# Nanobody design review: a bacterial winged helix protein

The target is a bacterial winged helix DNA-binding domain-containing protein.

Target sequence, possibly a single domain: MIIPDDIDPVIHERVRLLIIATLALVPEMSFNELKSTLSLTDGNLSGHSRKLEDAGYIEIEKSFQGRRPHTVLRLTKKGRLAYQRHLEMLRTIVERAEEMQE

Starting nanobody, numbered sequentially along the chain: QVQLVETGGGLVQAGGSLRLSCAASGNIENLDSLGWYRQAPGKQRELVAAIIFRDLNVYADSVQGRFTISRDNAKNAVYLQMNSLTPEDTAVYFCNAKSFNLGGGFELYNYWGQGTQVTVSS

Here is the predicted structure of the unmutated complex.
């Protein structure tokens, strides 16, 4: 049985889920590398990253390498736990769907 | 308790190709990610490629278009096809598998192979 009110709406969005899943693979990733890796535009990545940051799921660190802006994104402990819960929810949904087909 | 063993490393000239294999001794079907990382001398370990959500491939920018990750669930194996190699690809390559379970956090189910050396000569 699916319980829709248990689904995290911040994480469930397709692009944000990909951002979190990718950040879970590494300690950190630069904005430009993440954009290239996921084939996103600047605006698309920036907007989704802001929503993840507002939820406390990622940290965004802005700095300079020489005179060039440099932005690094990291999955927080809160974000990692929220992602983990989201994956367990999806696994449960898939398992129930498979049981109904049998 | 997944054990991972990499093979296929070696010495290759720039422009050449190598295929890395990772054999798993445990069931990898239910793991959340399978991937390859690399570490060059004096550098931090970095992501090369990963498979998430069963069949979604993610690549580091530096290898996009040149490397291909794949899996074979019947053989319990993960592969990395590396084409158009350059000396900057020289590193130890590690196979990795992750599971994100509630019981112990991320690190509890983070399995690493021992690595295989890839050396690209100019």
């Amino acid at each position: 049985m699916i319980i829709p009110d248990d689904i995290d709406p911040v994480i469930h969005e397709r692009v944000r889920l990909l951002i979190i899943a990718t950040l879970a693979l590494v300690p950190e990733m630069s904005f430009n590398e993440l954009k290239s890796t996921l084939s996103l535009t600047d605006g698309n990545l920036s907007g989704h990253s802001r929503k993840l940051e507002d939820a406390g799921y990622i940290e965004i660190e802005k700095s300079f390498q020489g005179r060039r802006p440099h932005t690094v994104l990291r999955l927080t402990k809160k974000g990692r736990l929220a992602y983990q819960r989201h994956l367990e929810m999806l696994r449960t949904i898939v398992e129930r769907a498979e049981e109904m087909q049998e | 308790q997944v054990q991972l063993v990499e093979t296929g490393g070696g010495l290759v000239q720039a422009g050449g190709s190598l295929r890395l294999s990772c054999a798993a001794s445990g069931n990898i079907e239910n793991l959340d990610s399978l991937g390859w990382y690399r570490q060059a001398p004096g550098k931090q370990r970095e992501l090369v490629a990963a498979i998430i959500f069963r069949d979604l491939n993610v690549y580091a920018d530096s290898v996009q278009g040149r490397f291909t990750i794949s899996r074979d669930n019947a053989k319990n194996a993960v592969y990395l096809q590396m084409n158009s190699l350059t000396p900057e690809d020289t590193a130890v390559y590690f196979c990795n598998a992750k599971s994100f379970n509630l019981g112990g956090g991320f690190e509890l189910y983070n399995y690493w192979g021992q690595g295989t050396q890839v050396t690209v000569s100019s």

All structures and outcomes here are computed predictions, with no experimental confirmation.

## p.Ser33Ile, p.Gly103Arg and p.Gly105Thr

Introduced into this binder, p.Ser33Ile, p.Gly103Arg and p.Gly105Thr are a large setback for predicted binding. Originally, CDR1 Ser33 grazes target Leu25, CDR3 Gly105 grazes target Gln84, and Gly103 has no stable partner. The candidate yields no reliable pose. Crowding or lost loop flexibility could be responsible, but the edits cannot be separated here.

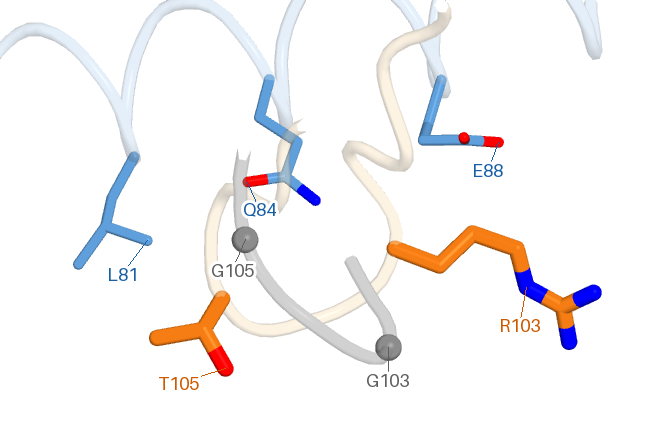
Edits p.Gly105Thr and p.Gly103Arg are overlaid on the earlier pose near target Leu81, Gln84 and Glu88, with old side chains gray, new ones orange and target residues blue. Here and below, any dashes link polar atoms that lie close in one sampled model; only those that persist from model to model count as bonds in the text.

## p.Arg54Asn, p.Tyr59Thr and p.Phe106Trp

Our model estimates that p.Arg54Asn, p.Tyr59Thr and p.Phe106Trp together diminish binding. In CDR2, position 54 stays unengaged, while position 59 trades a faint contact with target Thr37 for one with Glu33. In CDR3, Trp106 packs against target Gln84, Leu87, Glu88 and Arg91 and hydrogen-bonds to Glu88, where phenylalanine had no steady partner.

However, the pose shifts. Binder Asp32 and Phe53 gain target Leu25 and Ile52 gains Thr22, but binder Tyr37 loses its hydrogen bond to the Leu25 backbone, and Leu47 and Ala50 lose their packing on that residue. The original grip may be worth more than the new contacts.

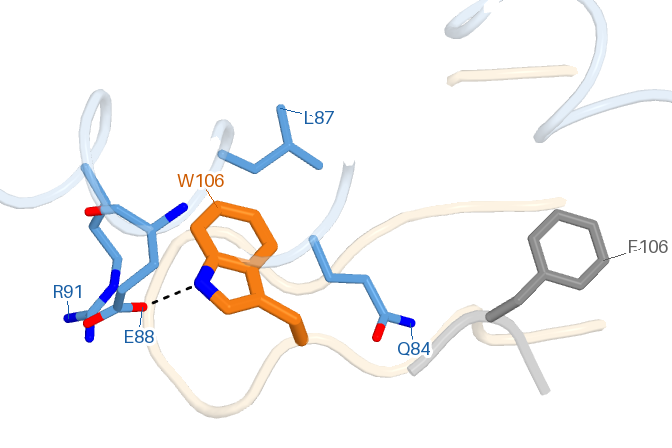
Edit p.Phe106Trp is shown with target Gln84, Leu87, Glu88 and Arg91, the old binder overlaid on the new pose.

## p.Ser33Arg

Versus the working design, the p.Ser33Arg candidate is predicted to be a much weaker binder. Serine only brushes target Leu25, yet arginine leaves no credible pose. A long, charged side chain probably fits poorly beside this hydrophobic residue.

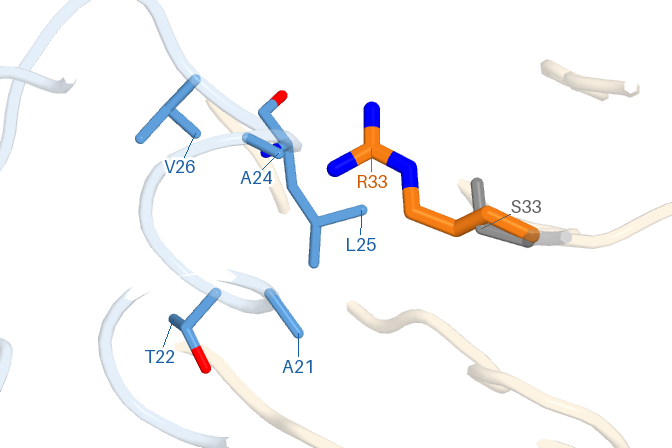
Edit p.Ser33Arg is overlaid on the earlier pose beside target Ala21, Thr22, Ala24, Leu25 and Val26.

## p.Leu102Lys

For this binder, p.Leu102Lys is expected to be binding-neutral. The CDR3 residue exchanges packing against target Glu88 for a salt bridge with Glu95. Binder Phe53 also picks up target Leu18, and binder Val58 picks up Thr37. An exposed salt bridge may barely repay the cost of shedding water. The starting sequence remains the working design.

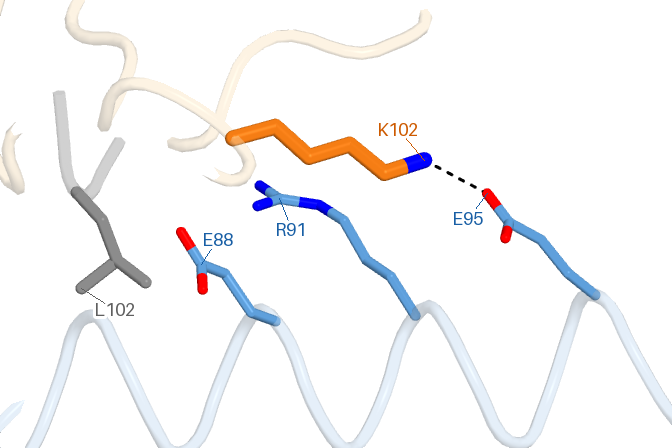
Edit p.Leu102Lys is shown with target Glu88, Arg91 and Glu95, the old binder overlaid on the new pose.

## p.Ala50Leu and p.Leu56Phe

The CDR2 edits p.Ala50Leu and p.Leu56Phe are a predicted setback for binding. Ala50 rests against target Leu25, whereas Leu50 merely skims Val26. Position 56 moves from grazing target Leu18 to packing against Leu38.

The binder settles differently: its Ser33 and Phe53 meet target Leu25, and its Asp61 hydrogen-bonds to target Ser30. Meanwhile, framework Tyr37 loses its backbone partner and Leu47 leaves target Leu25 and Val26. The added bulk plausibly displaces the framework, though either edit could be the cause.

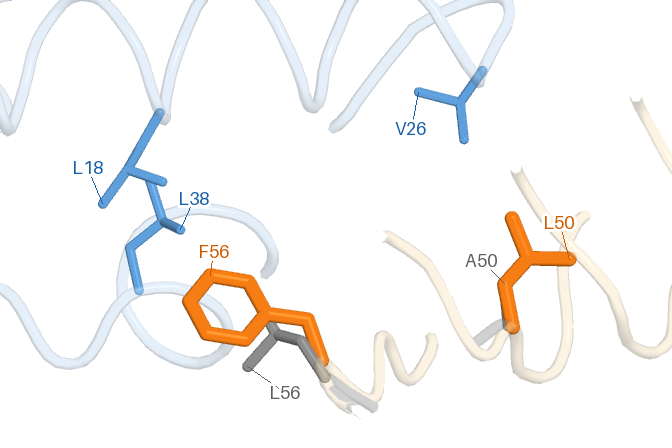
Edits p.Leu56Phe and p.Ala50Leu are shown with target Leu18, Val26 and Leu38, the old binder overlaid on the new pose.

## p.Phe53Leu

Our model estimates that p.Phe53Leu boosts binding. Leucine keeps this CDR2 position's contacts with target Leu17 and Ala21, and nearby binder Leu56 now packs against target Leu18. The smaller aliphatic side chain may let the loop sit closer to the hydrophobic helix face. This candidate becomes the working design.

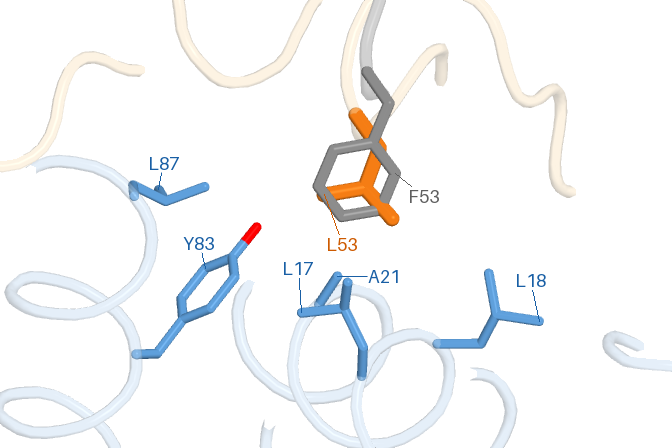
Edit p.Phe53Leu is shown with target Leu17, Leu18, Ala21, Tyr83 and Leu87.

## p.Glu29Arg, p.Asn30Ser and p.Phe106Gly

Against the working design, the candidate with p.Glu29Arg, p.Asn30Ser and p.Phe106Gly is predicted to be the stronger binder. CDR1 positions 29 and 30 have no lasting contact before or after. Phe106, which in the working design lies against target Lys77, gives way to a glycine whose backbone hydrogen-bonds to target Arg80 and Gln84. Removing the ring may let CDR3 approach the helix, although no edit is isolated. All three are carried forward.

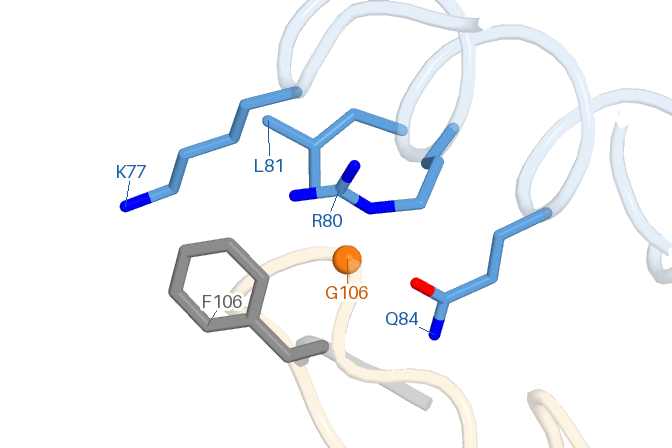
Edit p.Phe106Gly is shown with target Lys77, Arg80, Leu81 and Gln84.

## p.Asp32Ile, p.Phe100Asn and p.Gly105Thr

For this binder, p.Asp32Ile, p.Phe100Asn and p.Gly105Thr greatly hinder modelled binding. Ile32 keeps contact with target Leu87 but cannot reproduce the aspartate's salt bridge to Arg91. Phe100 spans target Arg80, Tyr83, Gln84 and Leu87; asparagine retains Gln84 and Leu87 and hydrogen-bonds to the Gln84 backbone. Position 105 stays peripheral.

Binder Glu107 gains a backbone hydrogen bond to target Gln84, while binder Ala50 releases Leu25 and Gly106 releases Arg80. The lost charge pairing and aromatic coverage are both plausible causes.

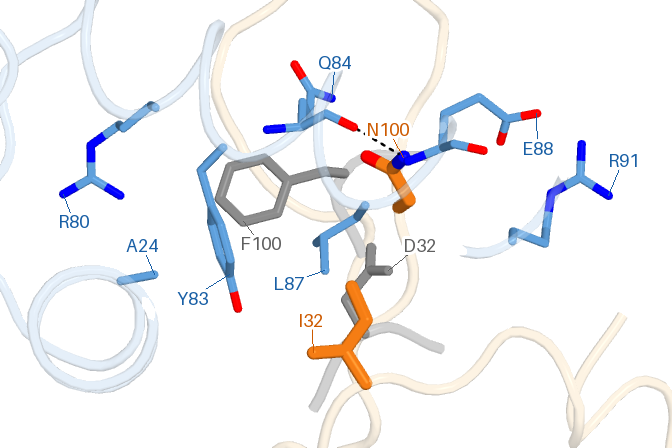
Edits p.Phe100Asn and p.Asp32Ile are shown with target Ala24, Arg80, Tyr83, Gln84, Leu87, Glu88 and Arg91.

## p.Ile52Leu

Introduced into the working design, p.Ile52Leu is a major setback for predicted binding. Both isomers pack against target Ala21 and Leu25 from CDR2. Elsewhere, binder Asp61 gains a hydrogen bond to target Ser36, and Gly106 loses its bond to target Arg80. These contacts do not explain so large a drop; isoleucine's beta-branched shape may matter.

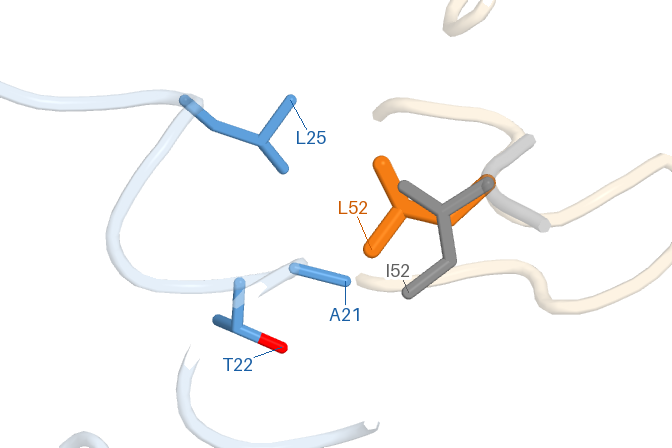
Edit p.Ile52Leu is shown with target Ala21, Thr22 and Leu25.

## p.Gly104Asn and p.Gly106Asp

Our model estimates that p.Gly104Asn and p.Gly106Asp leave binding essentially unchanged. Position 104 loses its faint contacts with target Leu81 and Gln84. Asp106 only grazes target Lys77 and Gln84, without the glycine's backbone hydrogen bonds, which suggests those bonds are dispensable. Neither edit is kept.

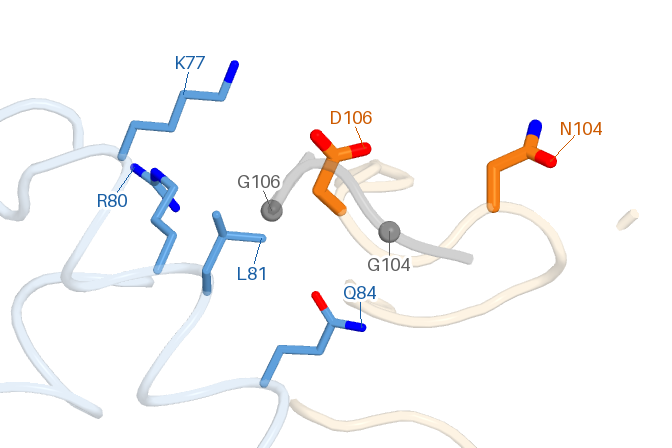
Edits p.Gly106Asp and p.Gly104Asn are shown with target Lys77, Arg80, Leu81 and Gln84.

## p.Lys98Asn, p.Gly103Val and p.Leu108Ile

Versus the working design, the candidate with p.Lys98Asn, p.Gly103Val and p.Leu108Ile is expected to bind far more weakly. Lys98 packs against target Leu25, presumably through its hydrocarbon stem, and the shorter asparagine loses that contact. Position 103 remains unengaged, and position 108 moves from brushing target Ala24 to packing against Arg80. Binder Gly106 loses its bonds to target Arg80 and Gln84. Uncovering Leu25 or reshaping CDR3 could account for the result.

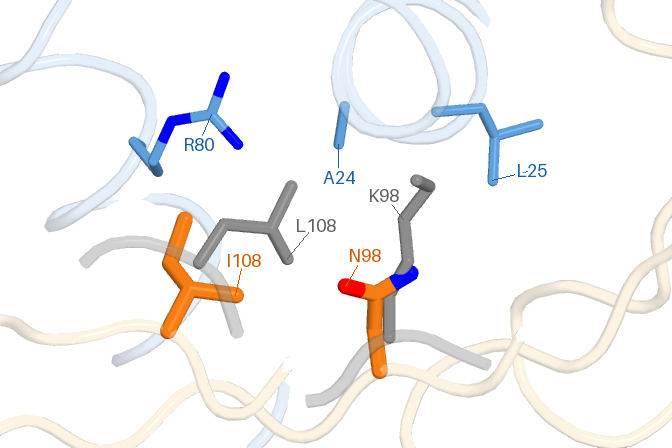
Edits p.Leu108Ile and p.Lys98Asn are shown with target Ala24, Leu25 and Arg80.

## p.Asp32Tyr, p.Ile52Leu and p.Phe100Tyr

Together, p.Asp32Tyr, p.Ile52Leu and p.Phe100Tyr severely hinder predicted binding. They alter the salt bridge to target Arg91, the packing against Ala21 and Leu25, and the ring resting on Tyr83 and Leu87. No dependable pose emerges. Since p.Ile52Leu is already costly alone, neither tyrosine can be judged separately.

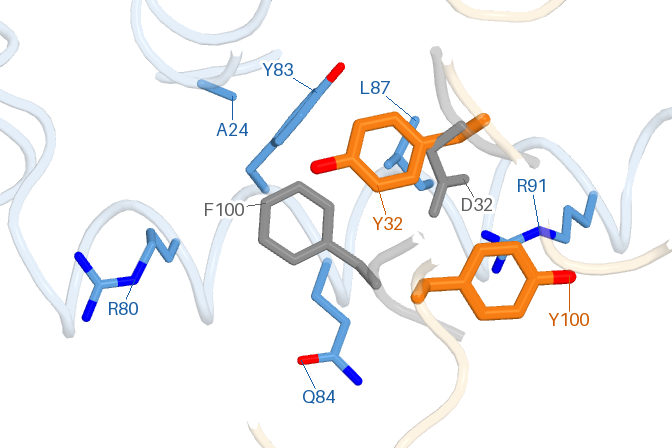
Edits p.Phe100Tyr and p.Asp32Tyr are overlaid on the earlier pose with target Ala24, Arg80, Tyr83, Gln84, Leu87 and Arg91.

## p.Gly105Trp

Introduced into this binder, p.Gly105Trp is a neutral change for computed binding. Glycine skims target Lys77 and Leu81, and tryptophan skims only Leu81, so its ring probably faces solvent. Binder Asp61 switches from packing to hydrogen bonding with target Ser36, and binder Gly106 loses its bond to Arg80. The edit is not retained.

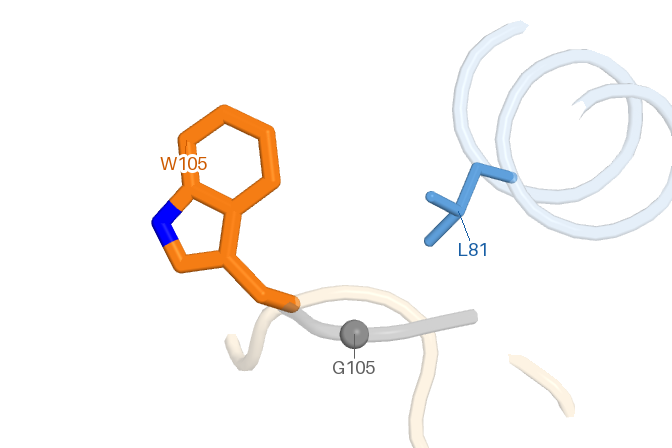
Edit p.Gly105Trp is shown with target Leu81.

## p.Ser99Arg and p.Leu102Lys

Our model estimates that p.Ser99Arg and p.Leu102Lys boost binding. In CDR3, position 99 has no steady partner either way, and position 102 only brushes target Gln84 before and after. Contacts do not explain the gain. Added positive charge might suit target Glu88 and Glu95, or the loop may change shape. The earlier neutral result for p.Leu102Lys comes from a different background, so the credit stays shared. Both edits join the working design.

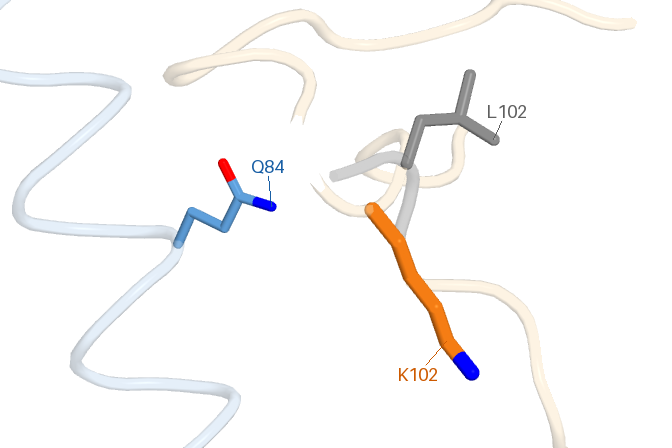
Edit p.Leu102Lys is shown with target Gln84.

## p.Lys98Met and p.Gly106Glu

Compared with the working design, the candidate with p.Lys98Met and p.Gly106Glu is predicted to be the weaker binder. Met98 preserves the packing against target Leu25. Glu106 packs and forms a salt bridge with target Lys77, replacing the backbone bonds to Arg80 and Gln84, while binder Leu108 leaves target Ala24. Because aspartate at 106 is tolerated alongside p.Gly104Asn, the lost bonds are an incomplete explanation. The longer glutamate or the missing charge at 98 may contribute.

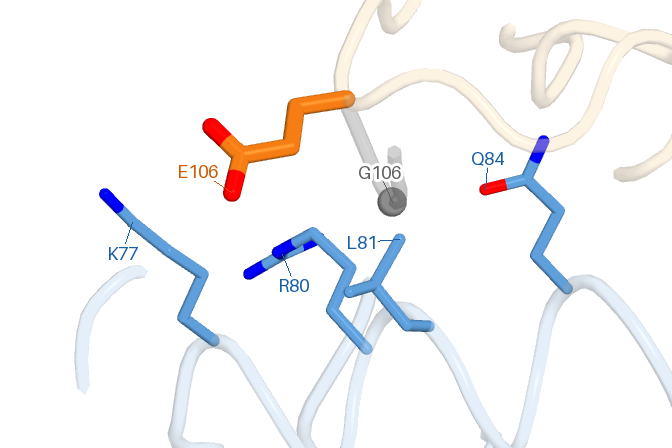
Edit p.Gly106Glu is shown with target Lys77, Arg80, Leu81 and Gln84.

## p.Ser33Ile

For this binder, p.Ser33Ile is expected to hinder binding severely. The serine's light touch on target Leu25 gives way to a complex with no trustworthy pose. Hydrophobic isoleucine and charged arginine each have this effect alone, which suggests that size is the problem. This edit may also suffice to explain the first candidate's result.

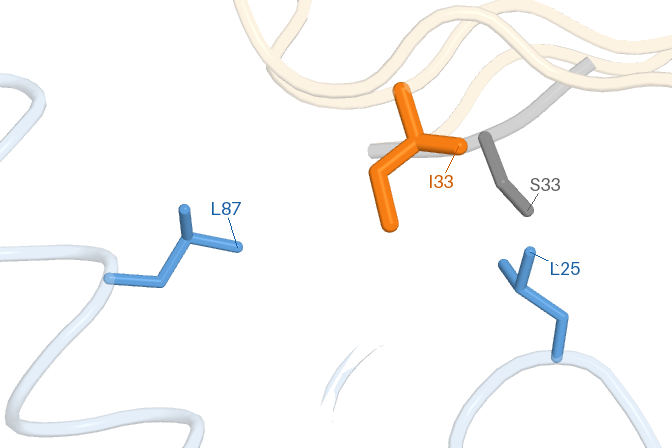
Edit p.Ser33Ile is overlaid on the earlier pose with target Leu25 and Leu87.

## The resulting design

The best design carries p.Glu29Arg, p.Asn30Ser, p.Phe53Leu, p.Ser99Arg, p.Leu102Lys and p.Phe106Gly. It is predicted to bind far better than the starting nanobody, with a confidently modelled interface.

Its sequence: QVQLVETGGGLVQAGGSLRLSCAASGNIRSLDSLGWYRQAPGKQRELVAAIILRDLNVYADSVQGRFTISRDNAKNAVYLQMNSLTPEDTAVYFCNAKRFNKGGGGELYNYWGQGTQVTVSS

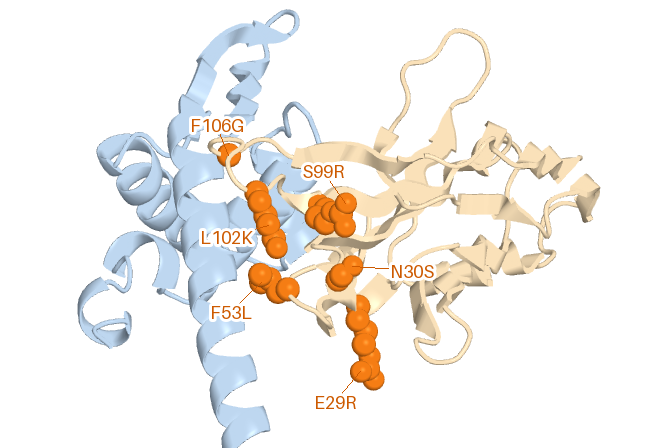
The final complex shows the target in pale blue, the binder in pale orange and side chains that differ from the start as orange spheres.

## What this target wants

The predictions favor a close hydrophobic fit around target Leu25. Binder Leu47, Ala50, Ile52 and the stem of Lys98 surround it, while Tyr37 hydrogen-bonds to its backbone. Binder Leu53 and Leu56 extend this patch over target Leu17, Leu18 and Ala21. Single edits support isoleucine over leucine at 52, leucine over phenylalanine at 53, and a small residue at 33.

On the target helix running from Arg80 to Arg91, the predictions favor keeping the ring of binder Phe100 and an acidic Asp32 opposite Arg91, though neither is tested alone. Backbone hydrogen bonds from binder Asn101 and Gly106 add to this side, with those from 106 apparently optional. Glycine at 106 and basic residues at 29, 99 and 102 are favored within their combinations, while position 105 tolerates bulk without benefit.

The predictions argue against enlarging position 33, assuming that a conservative swap at 52 is harmless, or gaining peripheral contacts at the expense of the framework's hold on target Leu25.